Antibody substitutions against a Magnetococcus Ig-like protein

The target is a bacterial Ig-like domain-containing protein from Magnetococcus: MSNCIDGTLGVNFTKRASRPDFQLGHTVRGNENTLWIYVLAAEAVATGSCTVNTTTYALTDAAGNHTAEAAFAAGEYGWVKQSAGLTV

The starting antibody Fv, numbered sequentially along each chain, is: VH: QVQLVESGPEMRKPGESLKISCKTSGYNFKNYPIAWVRQLPGKGLQWMGIINPGDGDTRYHPSVQGHVTMSTDSSLTTAYLQWSSLKASDTGIYYCARMGEPNSPDYDNQSWGQGTLVTVSS VL: DIQLTQSPDSLAVSLGERATINCKSSQSLFIKLLNINFLAWYQHKSGQPPKLLFFWASVRASGVSDRFSGSGSGTDFTLTIDNLQAEDVALYYCQHVRGKIWNFGQGTKLEIK

The predicted pose of the binder on its target:
């Protein structure tokens, strides 16, 4: 199970919301050296590999450098894991 | 400079195993997925799948699911494509590509290997 | 699974003239919130890897001549090559990058008439 470990309050990596709980692009650390980013789904996104626009933080279902641990409906906000995580 | 250097040409018989490689350099290996694309005789280009070296997440085109295995070795910054049992229909040229993010201008940042010819015949 | 159909399968065009290649998708490639079509065009010459020409249907990739243009939205897309040159002889492919499984079109062979 993935959990926030950097002390940021209210982070739930599987929560999806119609209104933002955090600023788009906000990043937090998860367990197992992971990095998570707050995004807005531009379309429905299934679990698994997905893509984040690094300027707008829009999320799409195309395979890419991020992972959704729970599905998004279009227009939902939530967290996705960066595949590289926290690296040197 | 970003480079992807694929292993050399291979000749095999049906039923034999094969593992080809795509050695990368000049970028952070874990930050970009690696796609495999093949050109089969008379059929044009086929996207085979994509692997994310950061977490190992892998997507296969249904036409190759269960027939090939994609993997990576981050310490060697190398991606692999592997068959346990080749078919004559696997004959073709196999390209690896470092892909950018599709919904980002970074998608323009693609780098391709030179291609590996795989010949499978009796 | 989104299928792409190109037309024509092959095309012969005189030097200096315009070549037009069409690509039709079985499902929309348009993402309204982004105003982006997840459609790319590739050029493939024998002995070389595929070369990206356009992404998002109409955005030219680095190093691609301004004689090339990409257009279209949703399910219908067009690659146009103006003032055709000998070096433009190649196979051309559209590819979608929407969703989990990506597909190329069947390809269009462009030749000089």

All structures and effects on binding are computed, not measured, and reflect a model's judgment of each predicted interface.

What happens with VH p.Asp55Glu, which lengthens an acidic side chain in CDR-H2? The starting design has no reliable pose, so the old residue has no known partners. The candidate ranks about level and is set aside. Its placement is just as uncertain.

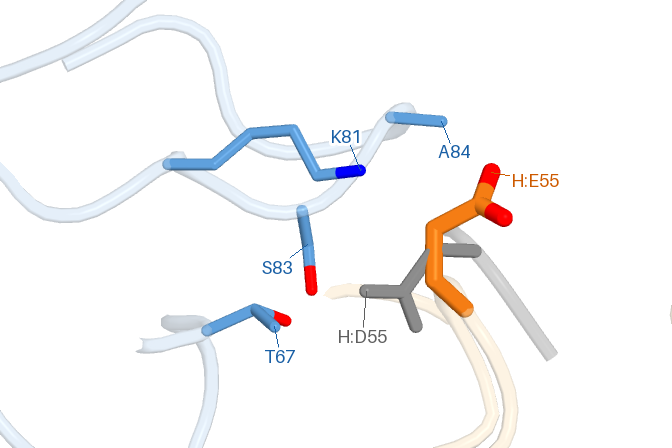
VH p.Asp55Glu near target Thr67, Lys81, Ser83 and Ala84, with the old side chain gray, the new one orange and the target blue. These views use one predicted model apiece and draw its polar contacts as dashes; a bond that most other predictions lack is treated as absent in the text.

What about VH p.Asn103Asp/VL p.Leu34Pro, in CDR-H3 and CDR-L1? Neither old residue has contacts that can be trusted. The model sees no real change, and the starting design remains the incumbent. With the pose still unresolved, this says little about either position.

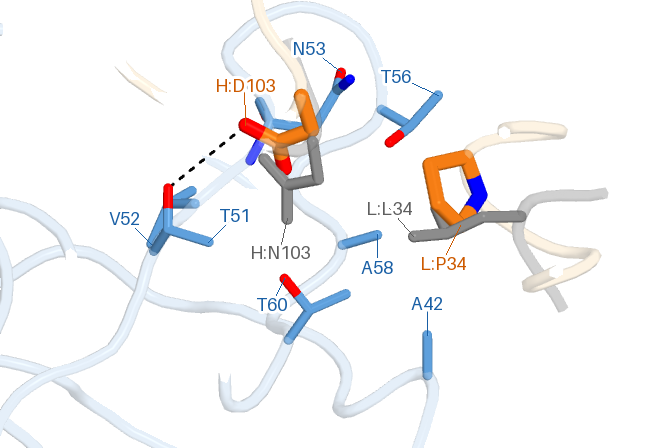
VH p.Asn103Asp/VL p.Leu34Pro with target Ala42, Thr51, Asn53, Ala58 and Thr60.

How does VH p.Asn28Ala/VL p.Leu33Met fare, changing CDR-H1 and CDR-L1? Again the old residues have no dependable contacts. This candidate is more likely to bind, by the model, and becomes the incumbent. A pose emerges in which VL Met33 rests against target Leu40 and Ala42, while VH Ala28 makes no consistent contact. The flexible methionine may suit this nonpolar patch, though the pair alone cannot establish that.

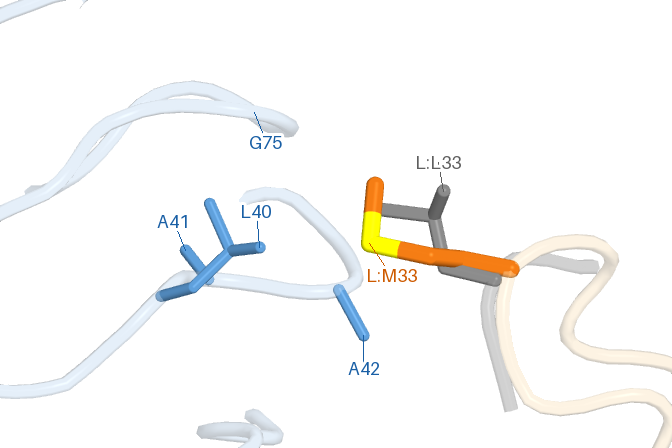
VL p.Leu33Met with target Leu40, Ala41, Ala42 and Gly75.

Does VH p.Ala28Asn, restoring the original residue, make a difference? The alanine has no regular partner on the target. The ranking holds steady and the incumbent stays. The asparagine finds no partner either, which suggests that VL Met33 accounts for the preceding predicted gain.

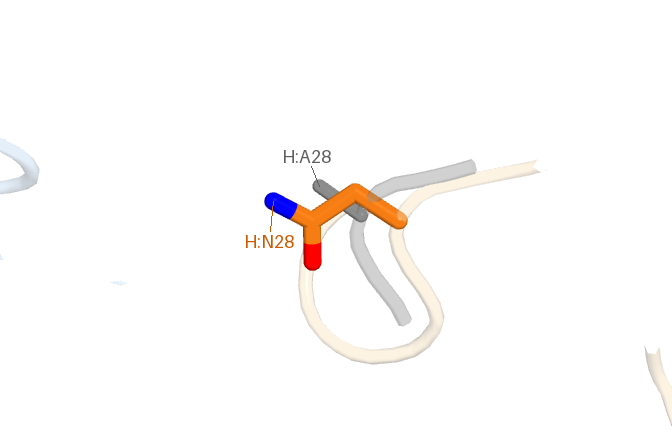
VH p.Ala28Asn, with no target residue near enough to draw.

What follows from VH p.Asp55His? In the incumbent, the aspartate hydrogen-bonds to target Thr67. Predicted binding is essentially unchanged, so the substitution is not kept. Histidine retains the bond and leans on target Ser83, but VH Pro33 loses target Gly64 and VH Arg59 loses a bond to the backbone of target Thr47. These changes may cancel out.

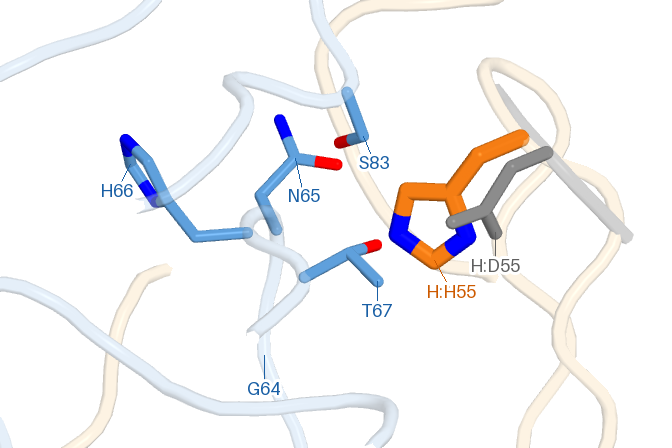
VH p.Asp55His with target Gly64, Asn65, His66, Thr67 and Ser83.

What does VH p.Asn103Lys/VL p.Phe38Tyr do? VH Asn103 lies against target Thr51, Asn53 and Thr60, with hydrogen bonds to Asn53, Ala58 and Thr60, while VL Phe38 also touches target Thr60. The result is a large predicted loss, and the model can no longer place the antibody reliably. A long, charged lysine probably cannot reproduce the amide's close bonding, but the tyrosine's added hydroxyl could also be responsible.

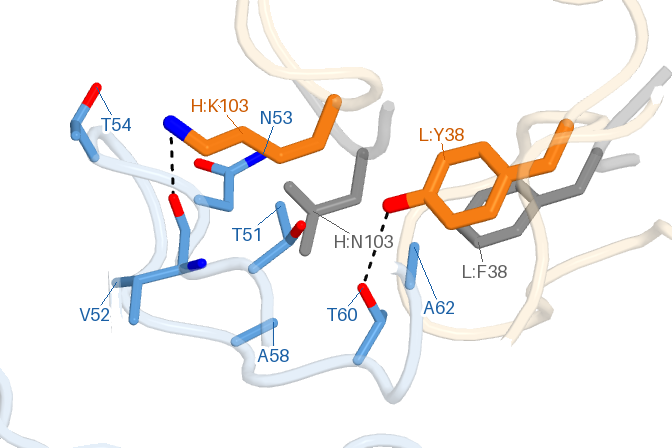
VH p.Asn103Lys/VL p.Phe38Tyr with target Thr51, Asn53, Ala58, Thr60 and Ala62.

How does VH p.Glu101Asp/VH p.Pro102Ser/VL p.Gly99Leu compare? In CDR-H3, VH Glu101 touches and hydrogen-bonds to target Thr51 and Asn65, and VH Pro102 sits against target Thr51 and Ala62. In CDR-L3, VL Gly99 only grazes target Asp61 to Ala63. The candidate ranks alongside the incumbent, which stays. The shorter VH Asp101 still touches both partners but bonds only to the backbone of target Asn65, and the new serine and leucine make slight contact. VL Arg98 gains a backbone bond with target Ala62, perhaps offsetting lost packing around target Thr60.

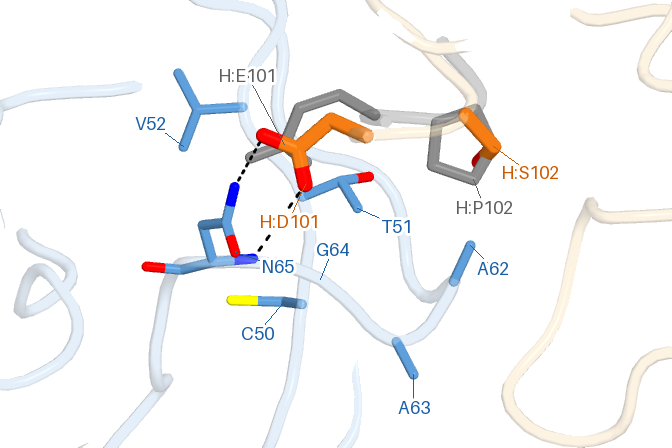
VH p.Glu101Asp/VH p.Pro102Ser with target Thr51, Ala62, Gly64 and Asn65.

What comes of VH p.Asn103Glu/VL p.Phe38Tyr/VL p.Arg98Phe? VH Asn103 holds its hydrogen-bond network, VL Phe38 touches target Thr60, and VL Arg98 forms a salt bridge with target Glu43. The candidate ranks far lower and has no dependable pose. Phenylalanine cannot make the salt bridge, and glutamate lacks the amide that donates bonds to backbone carbonyls. Both sharp drops so far replace VH Asn103 and also introduce VL Tyr38, so the blame cannot be divided.

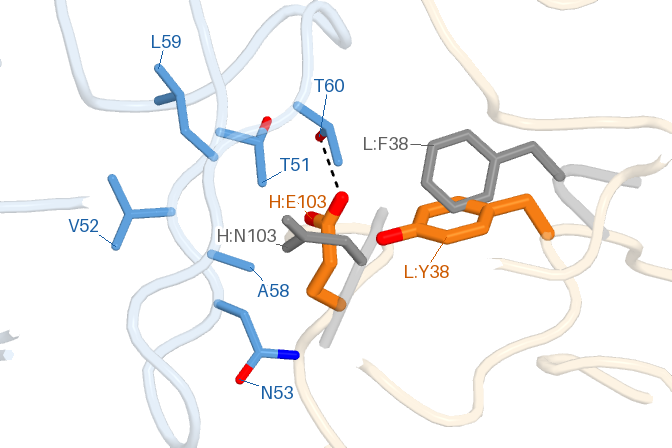
VH p.Asn103Glu/VL p.Phe38Tyr with target Thr51, Asn53, Ala58, Leu59 and Thr60.

What is the effect of VH p.Gly54Pro/VL p.Arg98Leu? The CDR-H2 glycine brushes target Ser83, and the arginine pairs with target Glu43. The combination is predicted to weaken binding greatly, leaving the pose undefined. Losing the salt bridge is again a plausible cause, although proline may also deny the loop a backbone shape that glycine allows.

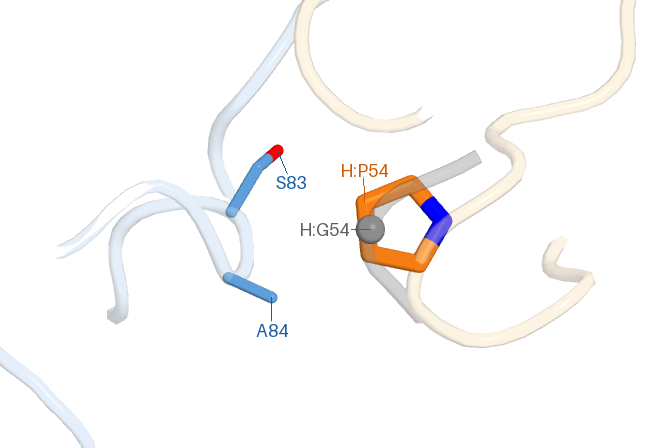
VH p.Gly54Pro with target Ser83 and Ala84.

Where does VH p.Ala28Asn/VH p.Glu101Gln land? The alanine lacks a lasting contact, while the glutamate hydrogen-bonds to target Thr51 and Asn65. It brings a large predicted gain and becomes the incumbent. VH Gln101 keeps only the packing against target Thr51, but CDR-H1 engages the target's C-terminal end: VH Asn28 skims Gly85 and Thr87, VH Lys30 meets Gly85, and VH Asn31 bonds to Thr87. Since VH Asn28 alone made no difference, the glutamine is the likely driver. Perhaps it avoids burying a negative charge against an uncharged surface, a cost that glutamate and aspartate would share.

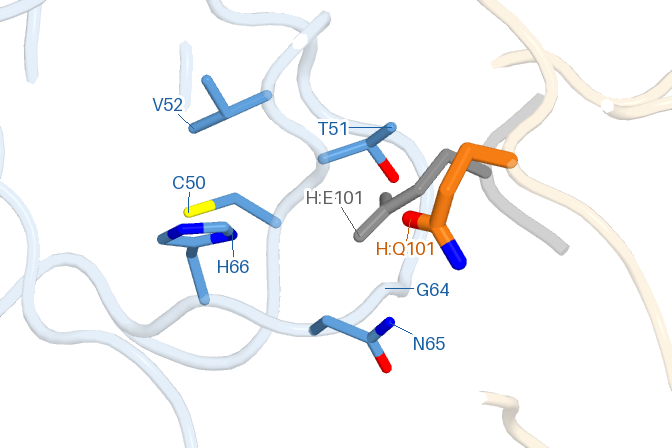
VH p.Glu101Gln with target Cys50, Thr51, Val52, Gly64, Asn65 and His66.

What should we expect from VH p.Asn31Asp/VH p.Pro102Ser/VL p.Met33Leu? VH Asn31 touches target Leu86 and bonds to Asn65 and Thr87, VH Pro102 lies on target Thr51 and Ala62, and VL Met33 covers target Leu40 and Ala42. The candidate ranks higher, and all three substitutions carry forward. VH Asp31 keeps the bonds and extends its packing to target Thr87 and Val88. VH Ser102 makes only faint contact, and VL Leu33 rests on target Ala42 and Ala74. A closer fit at the target's tail may help, but no single substitution is isolated. Methionine is evidently dispensable in this setting.

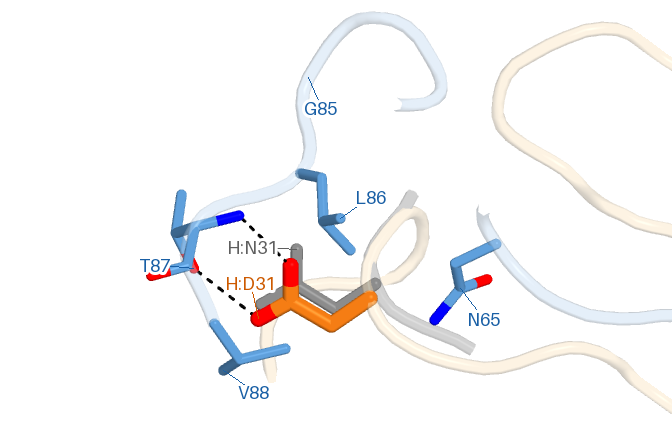
VH p.Asn31Asp with target Asn65, Gly85, Leu86, Thr87 and Val88.

Does VH p.Lys30Leu shift the prediction? The lysine lies against target Gly85. The model rates the two about equally, and the lysine stays. Leucine makes the same contact, so the positive charge seems unimportant here.

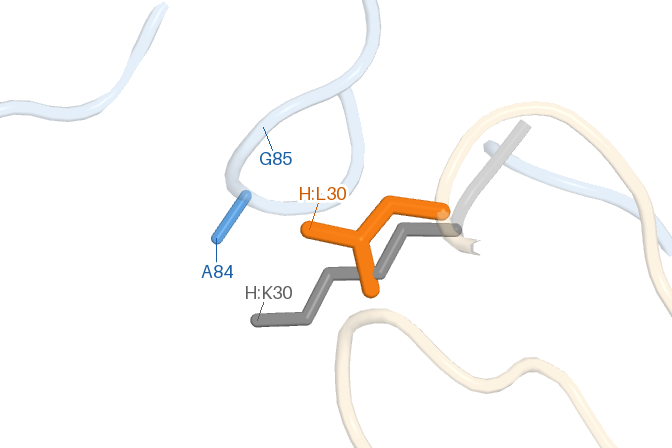
VH p.Lys30Leu with target Ala84 and Gly85.

And VH p.Arg59Leu, in CDR-H2? The arginine now only skirts target Gly48, Ser49 and Ala63. The substitution is predicted to strengthen binding and joins the incumbent. Leucine itself just reaches target Ala63, but VH Pro33 gains contact with target Asn65, and VL Trp102 with target Ala62. Removing a long, charged side chain with no acidic partner may let its neighbors settle closer.

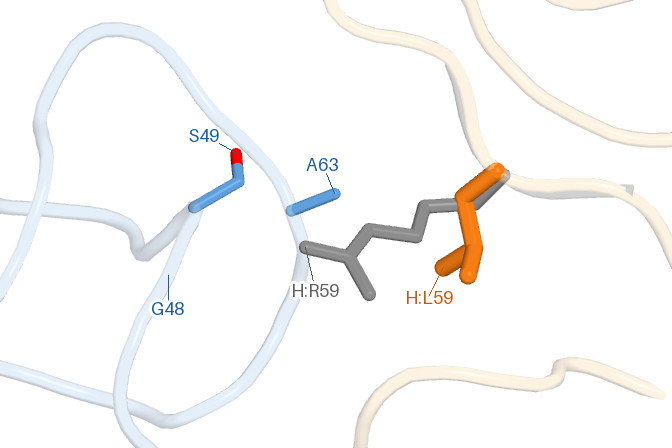
VH p.Arg59Leu with target Gly48, Ser49 and Ala63.

How does the model respond to VH p.Asp31Tyr? The aspartate nestles against target Leu86, Thr87 and Val88, bonding to both the side chain and backbone of Thr87. The candidate ranks lower and is dropped. Tyrosine touches target Gly85 and makes a backbone bond to Asn65, but the Thr87 bonds vanish, as do those from VH Asn28 to target Gly85 and Thr87. The ring is probably too bulky for a site that accepts asparagine and aspartate.

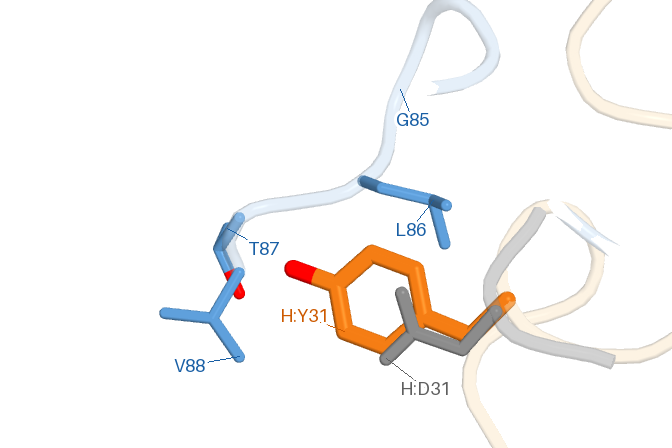
VH p.Asp31Tyr with target Gly85, Leu86, Thr87 and Val88.

What happens under VH p.Pro33Phe? This CDR-H1 proline packs against target Gly64 and Asn65. The candidate is much less likely to bind, by the model, so proline stays. Phenylalanine contacts target Ala63 and Gly64, while VH Asn28 loses its bonds to the target's tail and VH Lys30 leaves target Gly85. The larger ring, or the loss of proline's rigidity, probably displaces the loop.

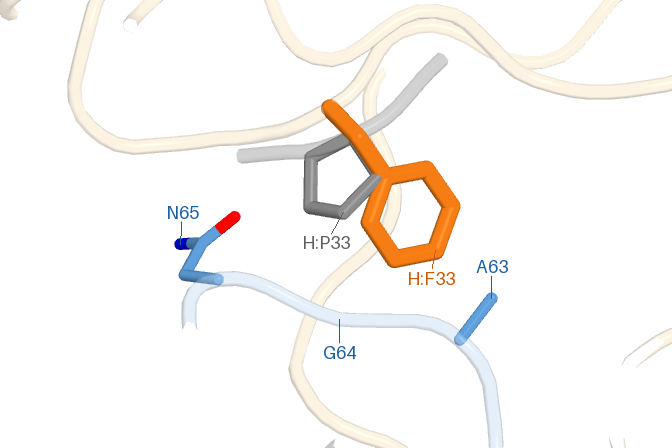
VH p.Pro33Phe with target Ala63, Gly64 and Asn65.

What does VH p.Asn52Val/VL p.Ile31Met yield? The CDR-H2 asparagine bonds to target Ser83 and the backbone of Gly64, and the CDR-L1 isoleucine touches target Ala42 and Glu43. This is a predicted loss, and the incumbent stands. Valine touches target Gly64 but cannot make either bond, and VH Pro33 loses its packing. Methionine keeps the isoleucine's contacts and adds target Thr60. That makes the valine the likelier cause, though it is not tested alone.

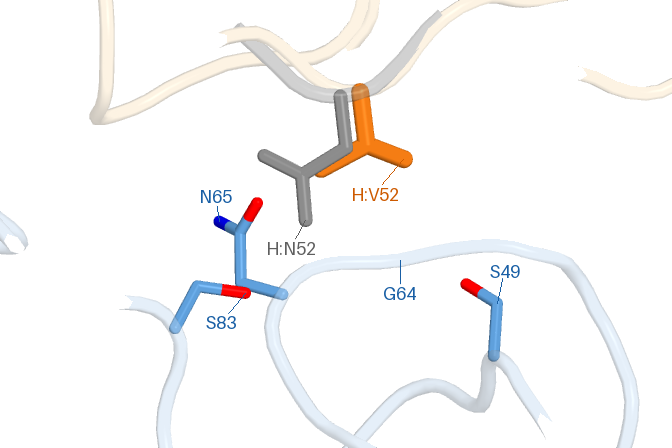
VH p.Asn52Val with target Ser49, Gly64, Asn65 and Ser83.

The best design is therefore the incumbent established by the VH Leu59 substitution. It ranks far above the start and has a confidently predicted interface. It carries VH p.Asn31Asp/VH p.Arg59Leu/VH p.Glu101Gln/VH p.Pro102Ser, with VL back at its original sequence: VH: QVQLVESGPEMRKPGESLKISCKTSGYNFKDYPIAWVRQLPGKGLQWMGIINPGDGDTLYHPSVQGHVTMSTDSSLTTAYLQWSSLKASDTGIYYCARMGQSNSPDYDNQSWGQGTLVTVSS VL: DIQLTQSPDSLAVSLGERATINCKSSQSLFIKLLNINFLAWYQHKSGQPPKLLFFWASVRASGVSDRFSGSGSGTDFTLTIDNLQAEDVALYYCQHVRGKIWNFGQGTKLEIK

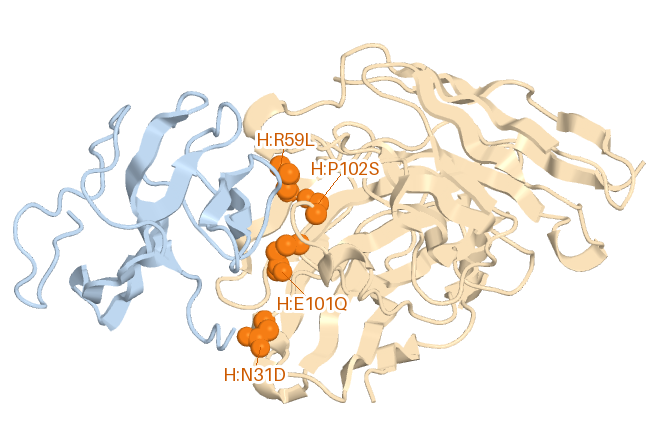
The whole final complex, with the target pale blue, the antibody pale orange and side chains that differ from the start as orange spheres.

Against this target, the predictions favor compact polar side chains at the hydrogen-bonding sites. VH Asn28 and Asp31 hold the target's tail from Gly85 to Val88, VH Asn52 links target Gly64 and Ser83, and VH Asn103 bonds to target Thr51, Asn53, Ala58 and Thr60. They also favor a neutral glutamine at VH 101, leucine over arginine at VH 59, and a small, rigid proline at VH 33 against target Gly64 and Asn65.

On VL, the preferred design sets nonpolar Ile31, Leu33 and Leu34 against target Ala42, and Trp102 against target Ala62. Its positive charges there have acidic partners, VL Arg98 with target Glu43 and VL Lys100 with target Asp61, although the lysine's contribution is untested. VH 30 and VH 55 tolerate the alternatives tried.

The model disfavors aromatic rings at VH 31 and VH 33 and an acid at VH 101. Replacing VH Asn52, Gly54 or Asn103, or VL Phe38 or Arg98, also looks risky, but that evidence comes only from combined substitutions.